Scientist: The target is 7,8-dihydroneopterin aldolase from Halothiobacillus sp.: MFIDPFDCVFIEGLHCQAIIGIHPSERITPQTLRLDLWMHWPISAAARSENIADTLDYQSVSEAAIELVQTGQFLLVETLAERLAEELRQRYGIQWLRIRVTKPEAIAAAGGVGVMIERGQRPHS

The starting binder is a nanobody: QVQLVESGGGLVQPGGSLRLSCAASGFTFSDYRMGWFRQDPGKEREFVAALSWSGDFTAYADSVKGRFTISRDNAKNTLYLQMNNPKPEDTAVYYCARARRGRDITIASNFEYWGQGTQVTVSS

Folding the sequences together gives this model.
């Protein structure tokens, strides 16, 4: 897997309660989801200015992500991931992001199962 | 120099329609998320609508959903607000604004450049 090095703001291990899945019990019983977010951001510019207005507001991003997940009642983690990426990228003006959505308890023998997507335009090298 | 110039305000009857325009200059319009806000005298500016740089993502205040439509024409550097079925409580000065990157576009303090506003009055 090829991954270009570039600066990101990240949110790791964000836990949410969600209605997720197609089975009848899943439509009424919340499940724990873990979100991991990587969002491209010009870190050096914020560091030079020391102006909070030049930073990505990761607290606000985290709150928005939790709200969407907790109220969305998605059938598929794929749909949840797409909606989360679309909303966060455009609401906060994030050029590129990667999102991993994990069901940490879905398979007892696994540390988790889920999806990972990237959306937006990768920065030029 | 960044400039945002609103136009199209005026008197409208309840149930009618009005379209506001915002002409943008001094920056690459298609690179920026934009929004409309409104303000009653003596109150803070209230979020009305915002949209992404392409127009594919929009957000609306609950009070205007289904009645107002935000759009943009990147070729003409113009932002629009279509106001259908306006109500007397929609009477306000309407402002066009350019969003800061990395900030929630539904919050007025996260906008860095503002127009001078255009008055909309919905008669009773």
């Amino acid at each position: 897997m090829f991954i270009d090095p570039f600066d990101c703001v990240f949110i790791e291990g964000l836990h949410c309660q969600a209605i997720i899945g197609i089975h009848p019990s899943e439509r009424i019983t919340p499940q724990t989801l873990r979100l991991d977010l990587w969002m491209h951001w010009p870190i050096s510019a914020a560091a030079r200015s020391e102006n909070i207005a030049d930073t990505l507001d990761y607290q606000s991003v985290s709150e928005a992500a939790i709200e969407l997940v907790q109220t969305g009642q998605f059938l598929l983690v794929e749909t949840l991931a797409e909606r989360l990426a679309e909303e966060l990228r455009q609401r906060y003006g994030i050029q590129w992001l990667r999102i991993r959505v994990t069901k940490p308890e879905a398979i007892a023998a696994a540390g988790g199962v889920g999806v990972m997507i990237e959306r937006g335009q990768r920065p030029h090298s | 120099q960044v400039q945002l110039v609103e136009s199209g305000g005026g008197l409208v009857q309840p149930g009618g329609s009005l379209r506001l325009s915002c002409a943008a200059s001094g920056f690459t319009f298609s690179d920026y998320r934009m929004g409309w806000f409104r303000q009653d005298p003596g109150k803070e500016r209230e979020f009305v609508a915002a949209l992404s740089w392409s127009g594919d993502f929009t957000a609306y205040a609950d009070s205007v959903k289904g009645r107002f439509t935000i759009s943009r024409d990147n070729a003409k550097n113009t932002l629009y607000l279509q106001m259908n079925n306006p109500k007397p409580e929609d009477t306000a000065v309407y402002y066009c604004a350019r969003a800061r990157r990395g900030r929630d576009i539904t919050i007025a303090s996260n906008f860095e450049y503002w127009g001078q506003g255009t008055q909309v009055t919905v008669s009773s």

How does it sit on the target?

Colleague: The structures and binding effects discussed here are computed, not measured. With each chain numbered sequentially, the binder's CDR2 places S52 and F57 against target Q90, near the end of a helix, and W53 against target G93. From CDR1, R33 hydrogen-bonds to the backbone of target R91. In CDR3, G102 makes backbone hydrogen bonds with target D57 and Y92, while R103 and D104 form salt bridges with target D57 and R91, respectively.

Scientist: Call the best design so far the parent. What happens with R33→W + I105→Y, in CDR1 and CDR3?

Colleague: Predicted binding is greatly reduced. In the parent, both residues contact target R91, and binder R33 also lies against target Y92 and G93. The candidate has no reliable placement, so its contacts cannot tell us which replacement is responsible.

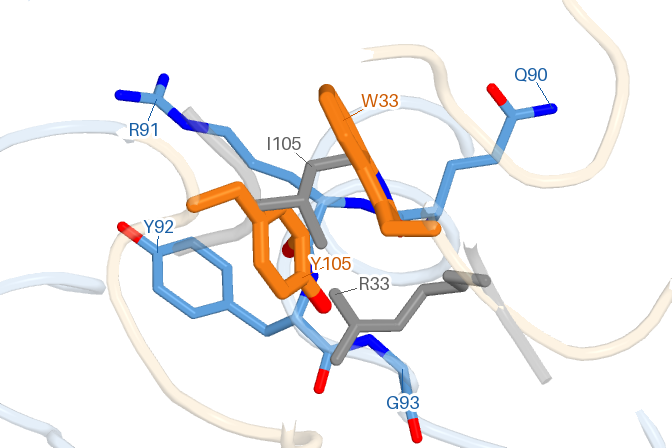
R33→W + I105→Y near target Q90 to G93, with old side chains gray, new ones orange and target residues blue. Only one of the repeated predictions is pictured each time, with dashes for its possible hydrogen bonds; the text goes by what most predictions agree on, which may be fewer bonds.

Scientist: What about I105→W alone?

Colleague: Predicted binding is essentially unchanged, so the parent stays. Tryptophan rests on target R91, as isoleucine does. Binder W53 gains contact with target R89 and Q90, but binder D104 loses its salt bridge, and these effects may cancel.

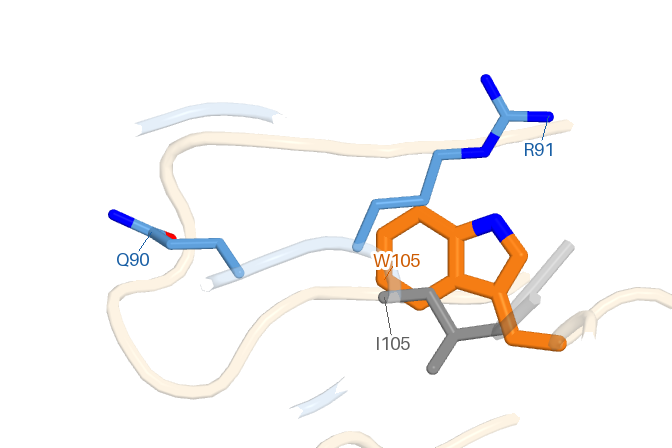
I105→W beside target Q90 and R91.

Scientist: And F57→N + R101→M, in CDR2 and CDR3?

Colleague: The modelled interface deteriorates sharply, and the binder's position becomes uncertain. Binder F57 lies against target Q90 and R91, whereas R101 only grazes the target. Losing the aromatic ring is a plausible cause, though the pair does not isolate it.

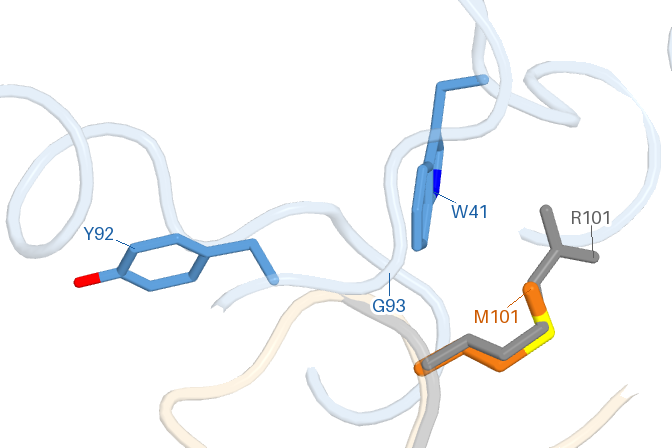
R101→M near target W41, Y92 and G93.

Scientist: How does R33→V fare?

Colleague: Predicted binding is reduced, with no dependable pose. Valine is short, and its side chain cannot reproduce arginine's hydrogen bond to the target R91 backbone, which suggests that reach and polarity matter here.

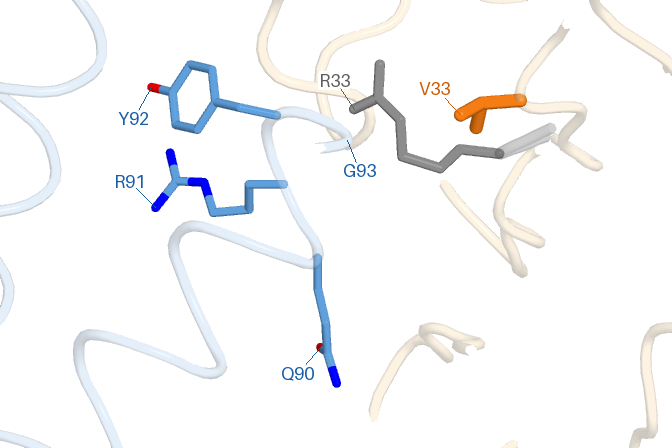
R33→V near target Q90 to G93.

Scientist: What does D56→S do in CDR2?

Colleague: It leaves predicted binding about the same and is not kept. Aspartate merely brushes target Q90, while serine hydrogen-bonds to target E86 and Q90. Binder F57 and D104 each lose some packing, perhaps offsetting those bonds.

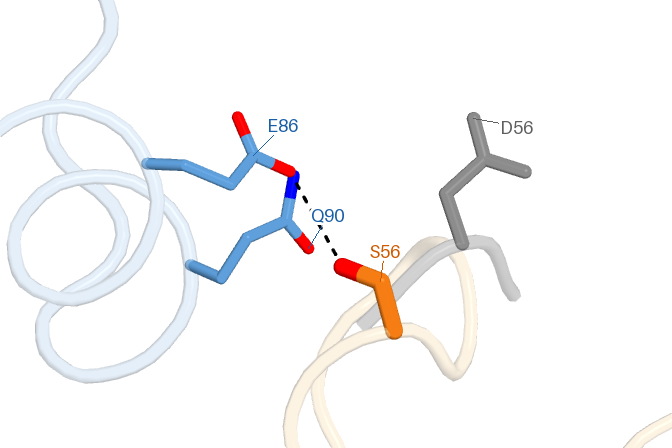
D56→S beside target E86 and Q90.

Scientist: Suppose it comes as a pair, S52→T + D56→S?

Colleague: Predicted binding is greatly reduced, and no convincing placement emerges. Since D56→S alone is neutral, suspicion falls on threonine or the combination. Branching so close to the backbone may crowd the spot where binder S52 hydrogen-bonds to target Q90.

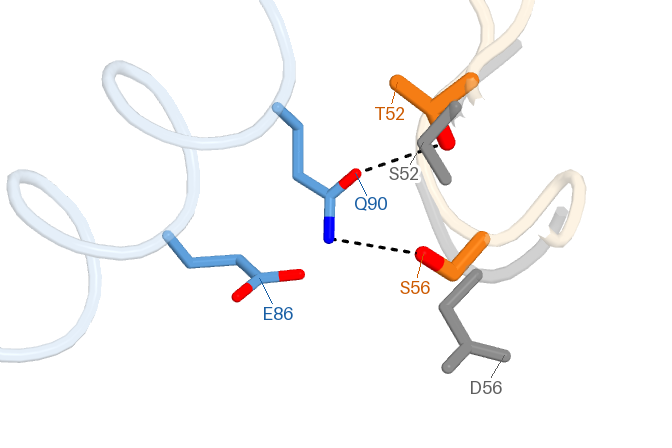
S52→T + D56→S near target E86 and Q90.

Scientist: What about S52→N + I105→W?

Colleague: Predicted binding is greatly improved, and this candidate becomes the parent. The binder shifts, and N52 gives up serine's bond to target Q90 without finding a lasting partner. Where isoleucine simply rests on target R91, binder W105 hydrogen-bonds to the backbones of target Q90 and R91 and lies against R91 and G93. Binder R33 switches its hydrogen bond to the target Y92 backbone, and binder W53 meets target W41 and P42.

Tryptophan alone is neutral, so releasing serine's bond may permit a pose that suits it. Without a candidate carrying only S52→N, the credit stays with the pair.

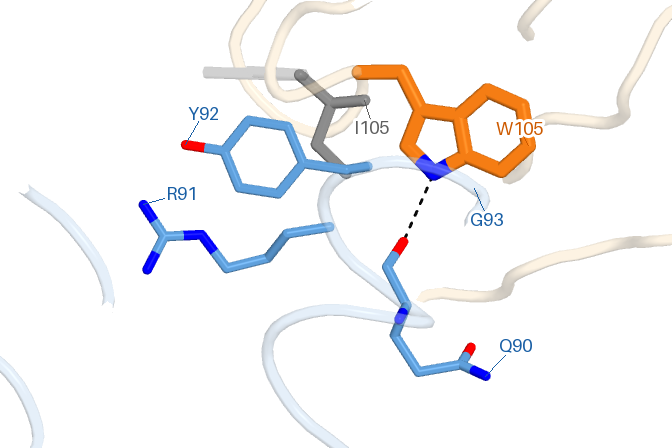
I105→W beside target Q90 to G93.

Scientist: On that parent, what does A99→T do in CDR3?

Colleague: The modelled interface improves, and the replacement is carried forward. Neither side chain touches the target consistently, but neighbouring binder R100 gains a salt bridge with target D54. Threonine may act indirectly by shaping the loop.

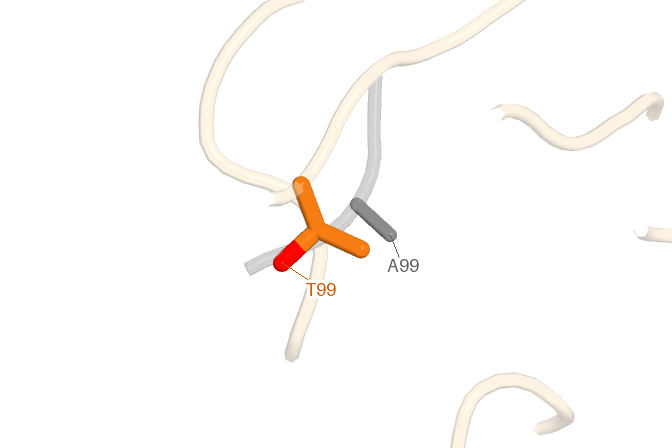
A99→T, with no target residue close enough to draw.

Scientist: And D56→G + R101→N?

Colleague: Predicted binding is reduced. In this parent, binder R101 rests on target A53 and shares a backbone hydrogen bond with it. Asparagine instead meets target W41 and G93, and the pose shifts, taking binder R33 and W53 off target W41. Glycine loses only aspartate's faint contact with target Q95, but its flexibility could contribute too.

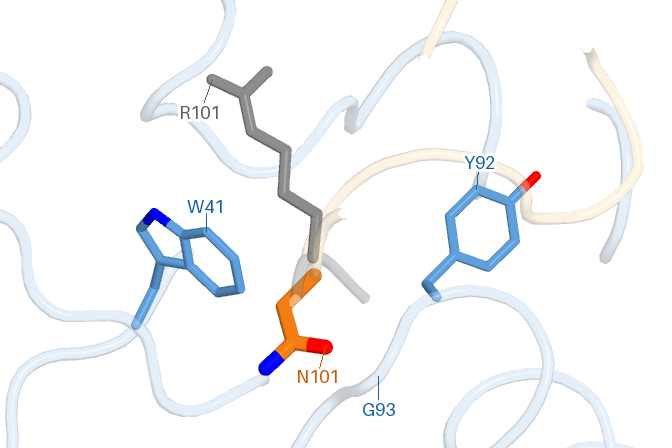
R101→N near target W41, Y92 and G93, with the old binder laid onto the new pose.

Scientist: How about A59→H + D104→F, in CDR2 and CDR3?

Colleague: The modelled interface deteriorates severely. Histidine keeps alanine's contact with target Q90 and adds a hydrogen bond. Phenylalanine still lies against target R91 and Y92 and reaches A64, but cannot form aspartate's salt bridge. Binder T106 also loses contact with target R91. The lost charge is a likely contributor, although histidine may share the blame.

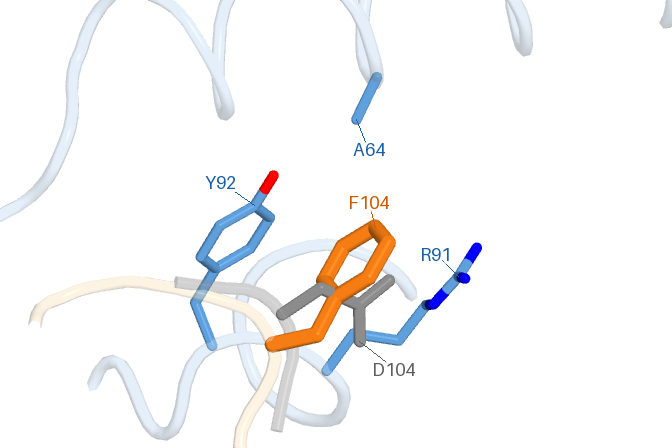
D104→F beside target A64, R91 and Y92.

Scientist: What comes of D56→Q + R101→Y?

Colleague: Predicted binding is greatly reduced. Glutamine finds no stable contact, and tyrosine trades target A53 for W41 and G93. Again the binder shifts, and its R33 and W53 leave target W41. Seeing this with such different side chains suggests that binder R101 helps hold the pose, though both candidates also alter position 56.

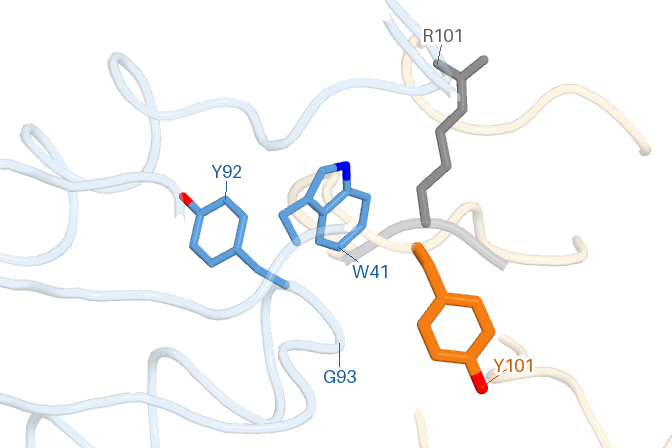
R101→Y near target W41, Y92 and G93, with the old binder superimposed on the new pose.

Scientist: And G102→S + D104→E, both in CDR3?

Colleague: The modelled interface deteriorates markedly. Like glycine, serine bonds to the backbones of target T55 and D57, and it adds contact with target W41 and L56. Glutamate preserves the salt bridge, yet binder W105 and T106 lose their packing against target R91. Extra bulk at either position may displace a closely fitted loop.

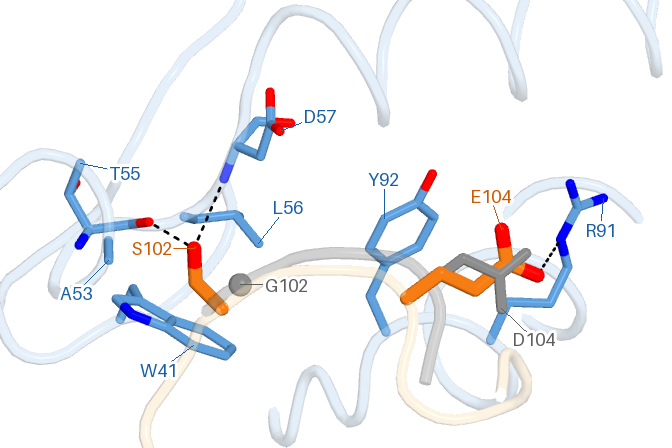
G102→S + D104→E among target W41, T55, L56, D57, R91 and Y92.

Scientist: What does F57→Y do?

Colleague: Predicted binding is reduced. Phenylalanine sits against target R89, G93 and Q95, whereas tyrosine moves to target E86 and Q90 and hydrogen-bonds to E87. The pose shifts, and binder R33 and W53 lose target W41. The added hydroxyl seems to favor a local bond at the expense of the wider fit.

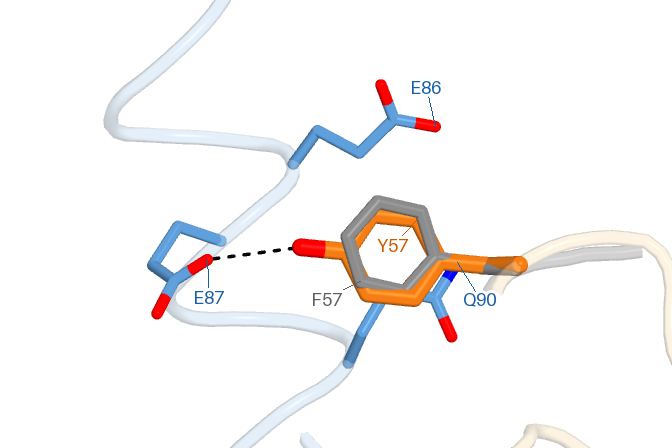
F57→Y near target E86, E87 and Q90, with the old binder overlaid on the new pose.

Scientist: How does N52→Q + D104→Y fare?

Colleague: Predicted binding is sharply reduced. Glutamine, unlike asparagine, reaches the target G93 backbone with a hydrogen bond. Tyrosine contacts target A64, R91 and Y92, but offers R91 a hydrogen bond in place of a salt bridge. Binder A59 and T106 lose their packing too. The new bonds apparently fail to compensate, though the two replacements cannot be judged separately.

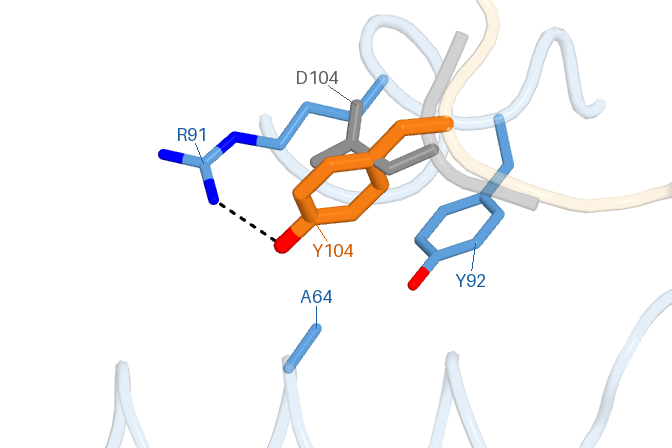
D104→Y beside target A64, R91 and Y92.

Scientist: What about T58→Y in CDR2?

Colleague: Predicted binding is effectively unchanged, and the parent stays. Both side chains only skim target Q90, so the larger ring probably has little to engage.

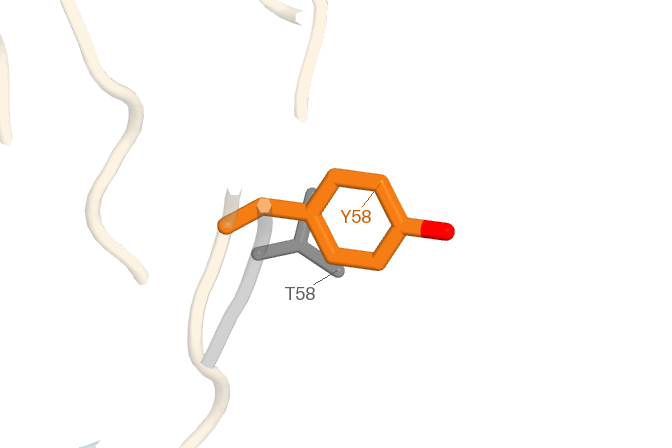
T58→Y, with no target residue near enough to show.

Scientist: And G102→A?

Colleague: The modelled interface deteriorates. Alanine adds contact with target W41 and L56 and keeps the backbone bond to target D57, but loses the one to T55. Even a methyl group appears to hinder the close backbone approach that glycine allows.

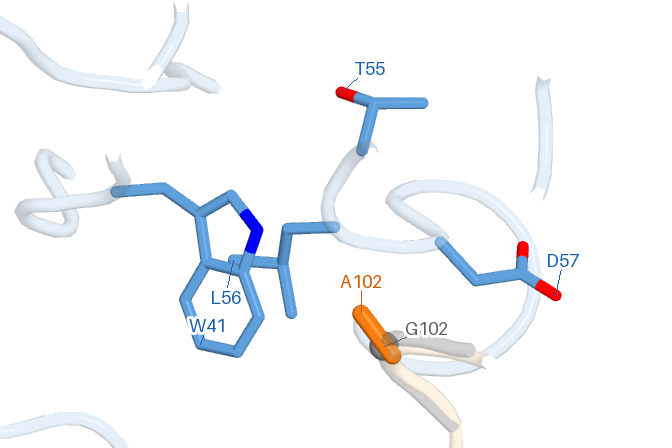
G102→A beside target W41, T55, L56 and D57.

Scientist: What happens with R103→V + D104→V?

Colleague: Predicted binding is reduced. Binder V103 hardly reaches target D57, while V104 still rests on target R91 and Y92. Both salt bridges disappear, along with some packing by binder A59, W105 and T106. Hydrophobic side chains seem poor partners for these charged target residues, though neither replacement is isolated.

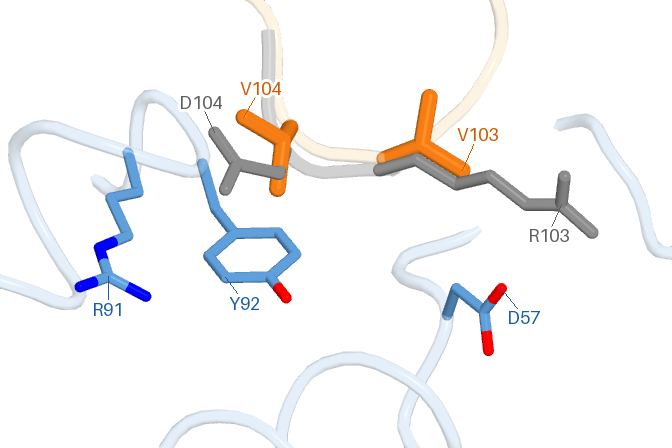
R103→V + D104→V near target D57, R91 and Y92.

Scientist: Which design comes out best overall?

Colleague: The one carrying S52→N + A99→T + I105→W. Its predicted binding is greatly improved over the start, and its interface is modelled with confidence: QVQLVESGGGLVQPGGSLRLSCAASGFTFSDYRMGWFRQDPGKEREFVAALNWSGDFTAYADSVKGRFTISRDNAKNTLYLQMNNPKPEDTAVYYCARTRRGRDWTIASNFEYWGQGTQVTVSS

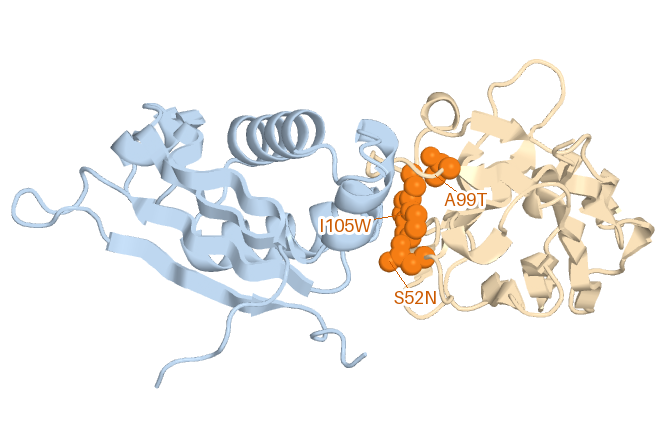
The final complex, with the target pale blue, the binder pale orange and side chains that differ from the start as orange spheres.

Scientist: So what does this target want from a binder?

Colleague: The predictions favor a CDR3 that follows the target backbone and matches its charges. That means glycine at binder 102, arginine at 101 against target A53, arginines at 100 and 103 facing target D54 and D57, and a short acidic side chain at 104 facing target R91. Tryptophan at binder 105 covers the helix end, with a gain seen only alongside N52, and threonine at 99 seems to help indirectly.

Outside CDR3, the models favor binder R33 and W53 against target W41, and phenylalanine at binder 57. They argue against bulk at 102, a hydroxyl on the ring at 57, and combinations that replace binder D104 or R101. An extra hydrogen bond is a poor trade when the surrounding fit is lost.